# Fitting an antibody to a minor capsid protein

How does an antibody grip a surface that offers so much bare backbone? The target is a minor capsid protein from Lactobacillaceae, possibly just one domain of it. Its site combines a helix and glycine-rich loops with scattered charged and hydrophobic side chains.

Target: MDLDVQLCNFIRGLGGDAANCGLGFVPANGQLSLQMDPGSKATQTYFNGNQDMAMNFELSLNSDSYKTARDTLNPIADALTNLEELNSADGSFDFDHIEIAGMPFNQLIDNIGNVYWITNFIAYVTKNN

Starting antibody Fv: VH: EVKLVESGGGLVKPGGSLKLSCAASGFTISKYVMSWVRQTPEKRLEWVVSIYLKGSTSYLDSVKGRFTVSRDNARNILYLQMTSLRSEDTAMYFCARVGGPRTGNFTGMDVWGAGTSVTVSS VL: DVLMTQTPLSLPVSLGDQASISCRSSQTLQLSPGNNLLDWFLQKPGQSPKLLIYKASNRASGVPDRFSGSGSGTDFTLKISRVEAEDLGVYYCFQTRSVPWTFGGGTKLEIK

Predicted complex (target, then binder):
């Protein structure tokens, strides 16, 4: 299922600070990355074997600047919330919508002092076969 | 027919200004990432700037603060305002459409104009 | 910035030959497995560049199947199985993985 690739492409397609968004790694200083989290679950299964899925994602920015985090993550969160159509390249999913639970982003600091700003969201899709 | 036509090039002295235009037909420019790409006399291609669907922009560092991309969606025209021009800005300037409009799933710069020539010389 | 190095700079061929052009990037162009943000263009004399290949291996609309792209990460190849006169010109690789977007220096395909 290419949902993570298509979401990353959508984010990169916003331009500006989002244009360099990567996929599937912990970002280094100044980088933005999208990751799919464990805990995705089926909410319904149909006779043809298709499944409605709630897919958990994390968008993370490595920066020591709150202003950079706000100016980068808030526009992306707004765009994701308003996203109505997202096409799979291989037909593996049909997109429904995105929900952002709670605050648009929060701060996390690791053991060596890296500052991360994190947006968690859920993508609701139908997985085909 | 999908088409891009650049205009507004010419000869200008260092420190001068020019405004390039790119008229699009057969598609709506606000539904695509649009770019300016230049080709130097040595035939080196250089991406200059892109404007994204909602108006955000990315610039080549050497033109930041001197060049401004804009568009008139009602007239379907892309612009490049160039100021403080230098000899190194001498090039053929192309406008290009980036394929893959709505989702950012880019399929390459699939439509190019024929270009407009800019010469910066004393 | 991502540096794009093309080899050779000039590639003399006879019509009907196979041709192979290399592009190497200073940083990975891979977004995900099998998804590399590397494009190829052909510029014929007196013309604007024309898209041949996008995402390393996908032929653009109208591009003959004698053109094929391959590679991943930092090393990419464009192959022409049987060179025709209309294939002569300068080939450029181009990356969109990172801003600024950057072109290779070009490879001139010309008759021996």
């Amino acid at each position: 299922m290419d949902l993570d690739v298509q979401l990353c492409n959508f984010i990169r397609g916003l331009g500006g600070d989002a244009a360099n968004c990567g996929l599937g790694f912990v970002p280094a200083n100044g980088q933005l990355s999208l990751q799919m989290d464990p805990g995705s679950k089926a909410t319904q299964t149909y006779f043809n074997g298709n499944q409605d899925m709630a897919m958990n994602f994390e968008l993370s920015l490595n920066s020591d600047s709150y202003k950079t985090a706000r100016d980068t993550l808030n526009p992306i969160a707004d765009a994701l919330t308003n996203l109505e159509e997202l096409n799979s390249a291989d037909g593996s999913f049909d997109f429904d919508h995105i929900e952002i639970a709670g605050m648009p982003f929060n701060q996390l600091i690791d053991n060596i002092g890296n500052v991360y700003w994190i947006t968690n969201f859920i993508a609701y899709v139908t997985k085909n076969n | 027919e999908v088409k891009l036509v650049e205009s507004g090039g010419g000869l200008v002295k260092p420190g001068g200004s020019l405004k390039l235009s790119c008229a699009a037909s057969g598609f709506t420019i606000s539904k695509y990432v649009m770019s300016w790409v230049r080709q130097t006399p040595e035939k080196r291609l250089e991406w200059v700037v892109s404007i994204y669907l909602k108006g955000s922009t990315s610039y080549l560092d050497s033109v930041k603060g001197r060049f401004t991309v804009s568009r008139d969606n009602a007239r379907n025209i892309l612009y490049l305002q160039m100021t403080s021009l230098r000899s190194e800005d001498t090039a053929m300037y192309f406008c290009a459409r980036v394929g893959g409009p709505r989702t950012g799933n880019f399929t390459g710069m699939d439509v190019w104009g024929a270009g407009t020539s800019v010469t910066v010389s004393s | 910035d991502v540096l794009m190095t093309q080899t050779p700079l000039s590639l003399p061929v006879s019509l009907g030959d196979q041709a192979s052009i290399s592009c190497r990037s200073s940083q990975t162009l891979q977004l995900s497995p099998g998804n590399n943000l590397l494009d190829w263009f052909l510029q014929k004399p007196g013309q604007s560049p024309k898209l041949l290949i996008y995402k390393a291996s996908n032929r653009a609309s109208g591009v003959p199947d004698r053109f094929s792209g391959s590679g991943s990460g930092t090393d990419f190849t464009l192959k022409i199985s049987r060179v025709e006169a209309e294939d002569l010109g300068v080939y450029y690789c181009f990356q969109t993985r990172s801003v600024p977007w950057t072109f290779g220096g070009g490879t001139k395909l010309e008759i021996k």

Numbering runs sequentially along each chain. All verdicts on binding rest on predicted structures, so structures and outcomes alike are computed, not measured. Each round makes replacements in the parent, the best design so far.

## Round 1

The replacements are heavy Y52R + heavy S58P + light L37Y. In CDR-H2, Y52 lies against target G13, L14 and G15, while S58 grazes target G16. In CDR-L1, L37 brushes target R12.

The predicted interface is far less stable, and the parent stays. No reliable pose emerges. A flexible, charged arginine may be a poor substitute for a ring lying on glycines, though proline could also distort the loop.

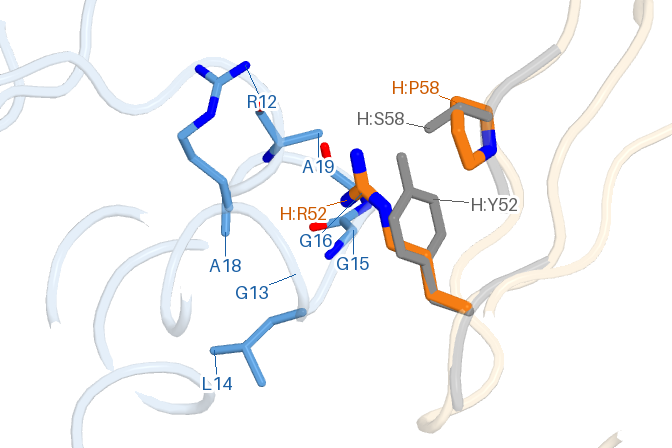
Heavy Y52R + S58P on the parent's pose near target G13 to G16, with old side chains gray, new ones orange and target residues blue. Each close-up shows one of several predicted models, with close polar atoms joined by dashes; the text follows the consensus of the predictions, so the two can differ.

## Round 2

Next comes light L31E + R97G + S98R. L31 rests on target C8 and R12. In CDR-L3, R97 hydrogen-bonds through its backbone to target R12, despite their like charges, and S98 skims target N20.

Predicted binding drops sharply, so the parent is kept. The model cannot place this variant with confidence. Putting charge into a hydrophobic contact may be costly, and glycine could loosen CDR-L3.

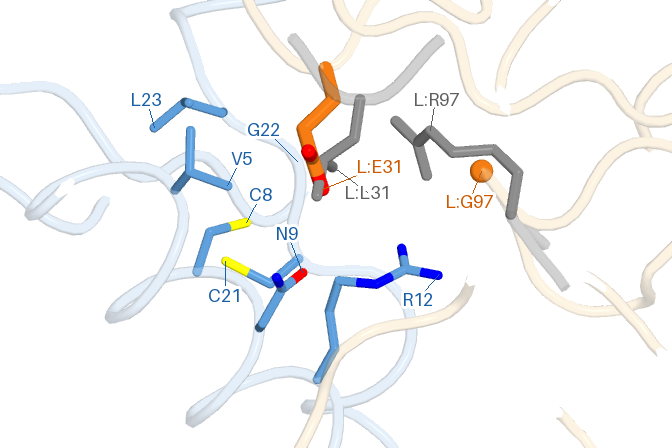
Light L31E + R97G near target C8 and R12.

## Round 3

This round tries heavy S56D + light L31F + light L37H. Heavy S56 hydrogen-bonds to the backbone of target L14, light L31 sits against target C8 and R12, and light L37 just reaches R12.

The target is expected to be bound far worse than by the parent, which remains. There is no dependable pose. Phenylalanine may be too bulky at light 31, but the three effects cannot be separated.

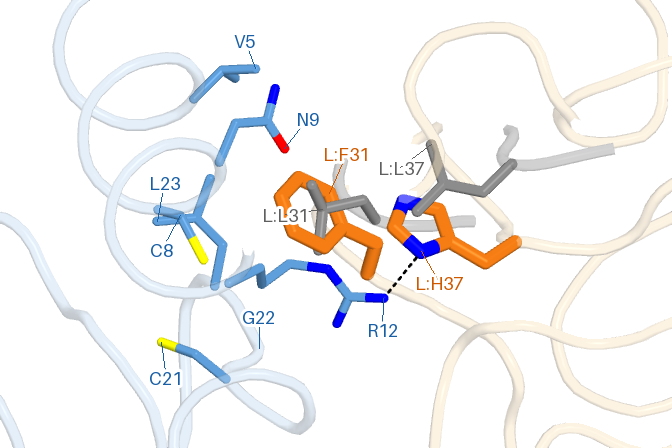
Light L31F + L37H near target C8, N9 and R12.

## Round 4

Here the replacements are heavy Y52L + heavy T57A + light S32T. Y52 covers target G13 to G15, T57 grazes target G16, and S32 lightly touches target V5 and L23.

The modelled interface is much less stable, and the variant is dropped. Its placement is uncertain. Leucine is hydrophobic but lacks a flat face, which suggests that shape matters at heavy 52, if that replacement is responsible.

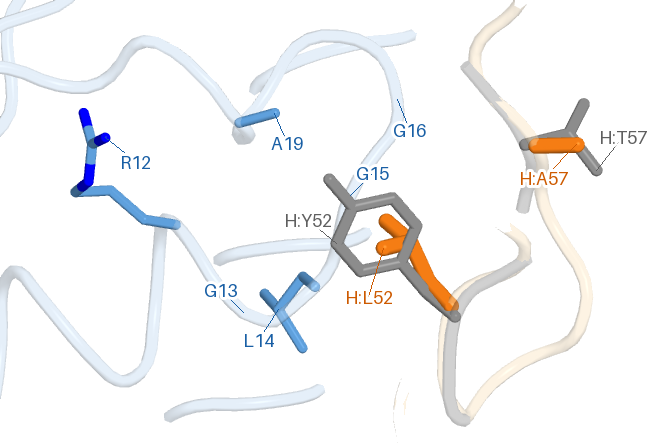
Heavy Y52L + T57A on the parent's pose near target G13 to G16.

## Round 5

The pair is heavy F106Q + light T96I. F106, in CDR-H3, brushes target G13, and the backbone of T96 hydrogen-bonds to target R12.

Computed binding falls steeply, leaving the parent in place. No trustworthy pose is found, and the old contacts explain little. Either side chain might support the shape of its loop.

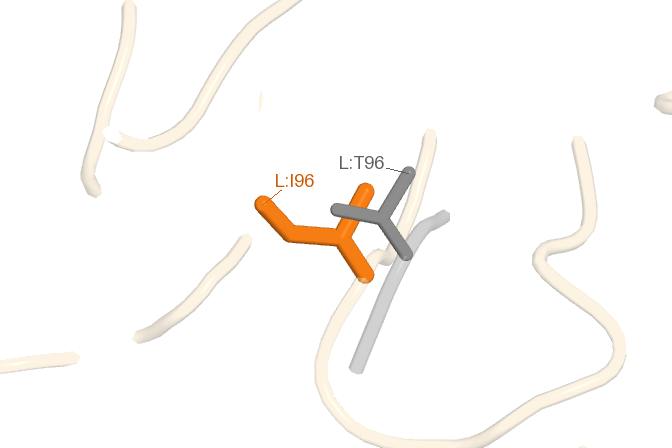
Light T96I, with no target residue close enough to draw.

## Round 6

Now comes heavy Y52R + light S98Y + light V99Y. Y52 lies on target G13 to G15. S98 skims target N20, to which the backbone of V99 makes a hydrogen bond.

This variant is predicted to hold the target far worse than the parent does and is discarded. Again the pose is unresolved. Losing the heavy-chain ring may hurt, or two new tyrosines may crowd CDR-L3.

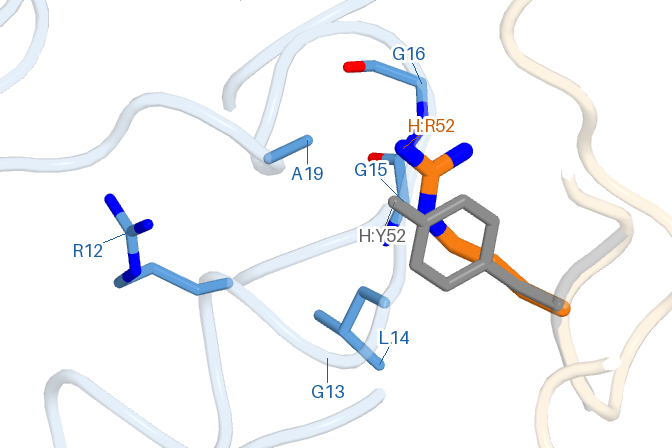
Heavy Y52R on the parent's pose near target G13 to G15.

## Round 7

The replacements are light R97Y + S98M. R97 makes its backbone bond to target R12 with the two positive charges close together, and S98 has only slight contact with target N20.

The predicted interface is more stable, and this variant becomes the parent. Y97 keeps the backbone bond, while M98 packs against N20. Relief of repulsion and added packing probably help. Removing the charge is no guarantee, since the round 2 variant also lacks it.

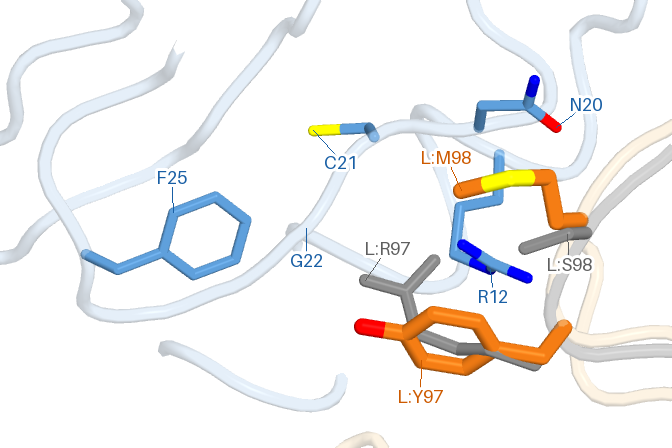
Light R97Y + S98M near target R12 and N20.

## Round 8

This round makes heavy L53Y + S56D + N105D. L53 has no consistent target contact, S56 bonds to the backbone of target L14, and N105 grazes target Q6 and N9.

Predicted binding goes up, and all three are carried forward. Y53 packs against target F10 and G13 and forms a backbone-to-backbone hydrogen bond with G13. D56 trades its bond for packing on target G15, while D105 only brushes target Q6, N9 and A89. The new aromatic contact is a plausible contributor. S56D also appears in round 3, so its own effect is unclear.

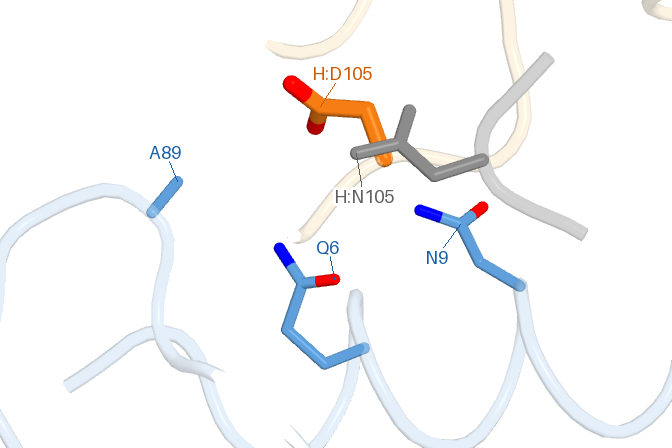
Heavy N105D near target Q6, N9 and A89.

## Round 9

Next is heavy T103F + heavy G104S + light S32R. T103, which initially contacts target F10 and L86, has no steady partner in this parent. G104 skims target Q6 and N87, and S32 skims target V5 and L23.

The target is expected to be bound better than by the parent, so this design takes over. F103 packs against target F10, L83 and E85 and bonds backbone to backbone with N87, which S104 also hydrogen-bonds. R32 lies along target D4, V5 and L23, forming a salt bridge with D4.

Elsewhere, heavy D105 gains a backbone bond to target Q6 and light Y97 a bond to target Q31, while heavy Y53 leaves target F10. Hydrophobic burial and charge pairing may both contribute.

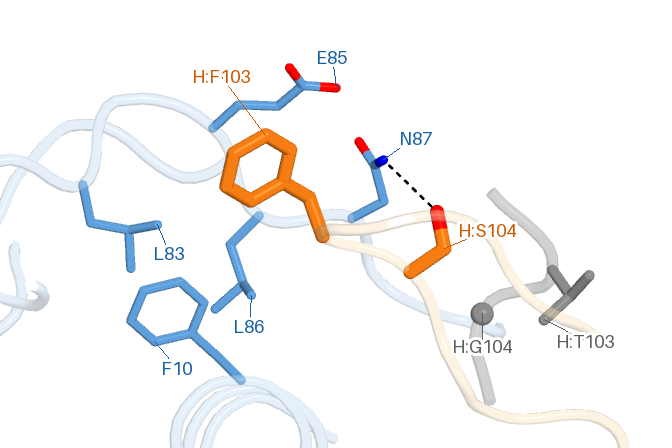
Heavy T103F + G104S near target F10, L83, E85 and N87, with the old binder laid onto the new pose.

## Round 10

The replacements are heavy F103S + heavy D105I + light Y97L. F103 covers target F10, L83 and E85. D105 hydrogen-bonds to target Q6 and N9 and packs on Q6 and A89. Y97 bonds to target R12 and Q31.

The modelled interface is far less stable, and the parent stays. S103 bonds to the backbones of target E85 and N87 but loses the ring's packing. I105 retains only A89, L97 retains only R12, and heavy S104 loses its bond to N87. One new hydrogen bond apparently cannot offset these losses.

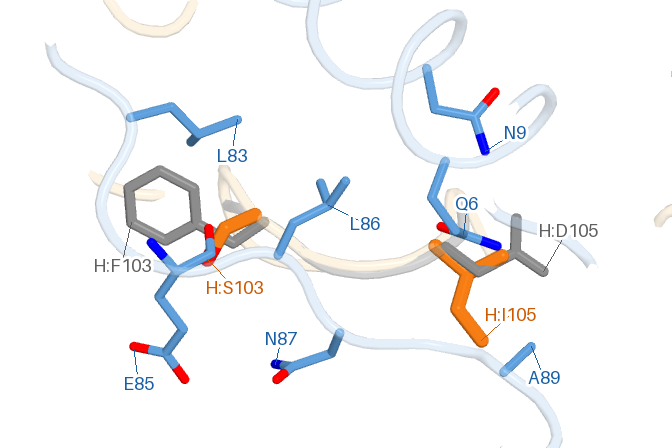
Heavy F103S + D105I near target Q6, N9, E85 and N87.

## Round 11

This round tries heavy Y53E + heavy F103D + light L37I. Y53 rests on target G13, F103 engages target F10, L83, E85 and N87, and L37 grazes target R12.

Computed binding goes far down, so the parent is retained. Neither acid finds a steady contact, and I37 still only grazes R12. Heavy S104 swaps its bond to target N87 for packing on A89, and heavy D105 loses its bonds to target Q6. Carboxylates probably suit these packing sites poorly, especially beside target E85.

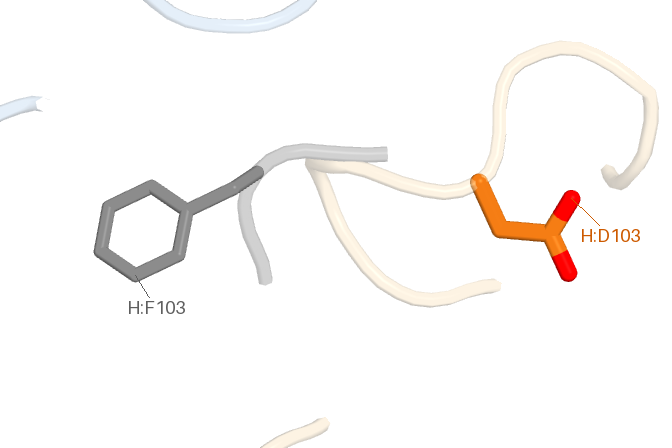
Heavy F103D, with the old binder laid onto the new pose and no target residue close enough to draw.

## Round 12

The pair is heavy D56F + light L31Y. In this parent, D56 sits against target G15 and L31 against target L23.

The variant is predicted to bind far worse than the parent and is set aside. No credible pose results. The rings may not fit; every variant that replaces light L31 fares badly, though each carries other changes.

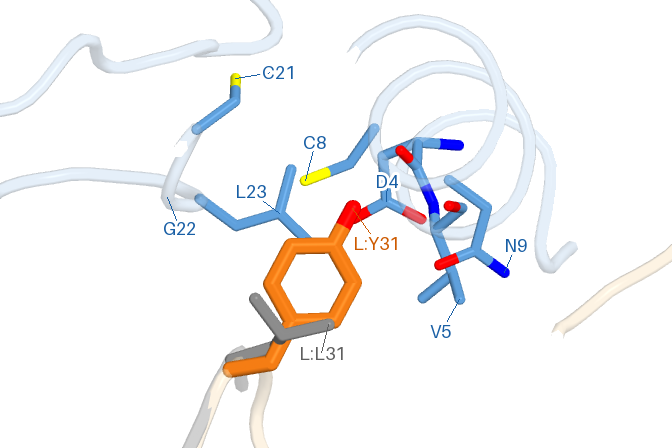
Light L31Y on the parent's pose near target V5, C8 and L23.

## Round 13

Here the replacements are heavy Y52I + Y53R + S104N. Y52 now spans target G13, L14, G15 and A19. Y53 lies on target G13, and S104 bonds to target N87.

The predicted interface is much less stable, leaving the parent unchanged. The model settles on no convincing pose. Removing both tyrosines plausibly strips away the flat surface that covers the target's glycines.

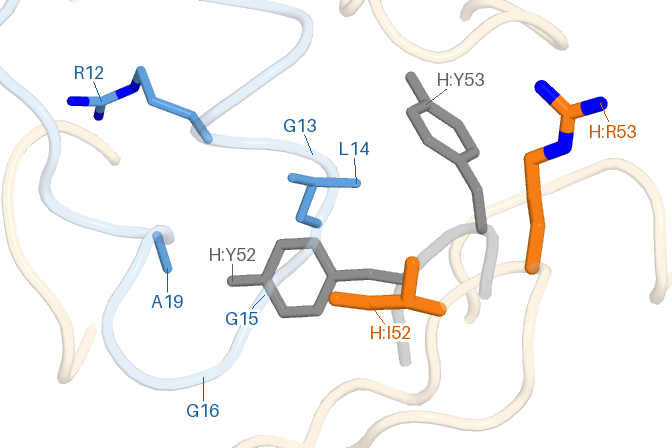
Heavy Y52I + Y53R near target G13 to G15 and A19.

## Round 14

The replacements are heavy Y52Q + light R32Y. Y52 covers target G13 to G15 and A19, while R32 packs along target D4, V5 and L23 and pairs its charge with D4.

Predicted binding falls a long way, and the parent stands. The pose is undetermined. Glutamine lacks a ring and tyrosine cannot form the salt bridge, so either loss could matter.

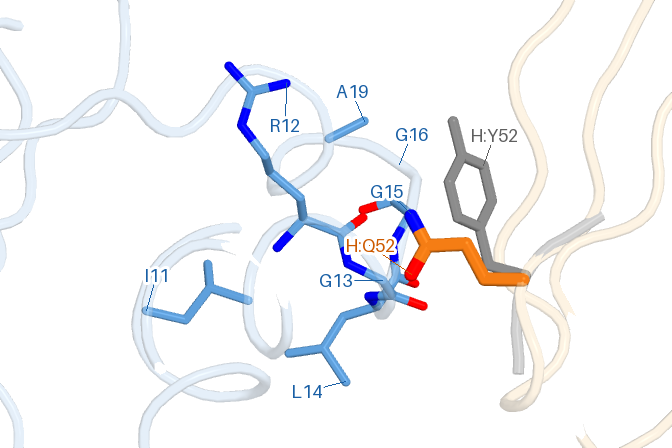
Heavy Y52Q on the parent's pose near target G13 to G15 and A19.

## What this target wants

The best design comes from round 9 and carries heavy L53Y + S56D + T103F + G104S + N105D with light S32R + R97Y + S98M. Its interface is confidently modelled, and its predicted binding is far better than the starting antibody's.

Final design: VH: EVKLVESGGGLVKPGGSLKLSCAASGFTISKYVMSWVRQTPEKRLEWVVSIYYKGDTSYLDSVKGRFTVSRDNARNILYLQMTSLRSEDTAMYFCARVGGPRFSDFTGMDVWGAGTSVTVSS VL: DVLMTQTPLSLPVSLGDQASISCRSSQTLQLRPGNNLLDWFLQKPGQSPKLLIYKASNRASGVPDRFSGSGSGTDFTLKISRVEAEDLGVYYCFQTYMVPWTFGGGTKLEIK

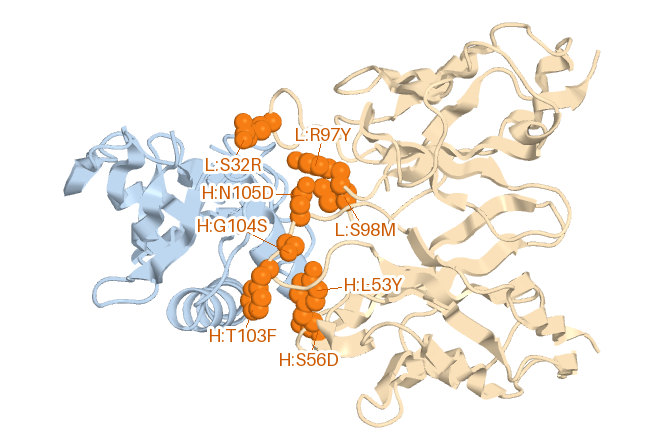
The final complex, with the target pale blue, the binder pale orange and side chains that differ from the start as orange spheres.

On the heavy chain, the predictions favor tyrosines at 52 and 53 over the target's G13 region, and phenylalanine at 103 against target F10 and L83. They favor small polar partners next to it: serine at 104 for target N87, and aspartate at 105 for target Q6 and N9.

On the light chain, they favor leucine at 31 against target L23 and arginine at 32 opposite target D4. Tyrosine at 97 and methionine at 98 suit a CDR-L3 whose backbone holds target R12 and N20.

The predictions argue against replacing heavy Y52 or light L31, putting acids at heavy 53 or 103, and leaving a positive charge at light 97 beside target R12. Because every round changes several residues, these preferences are inferred from combinations.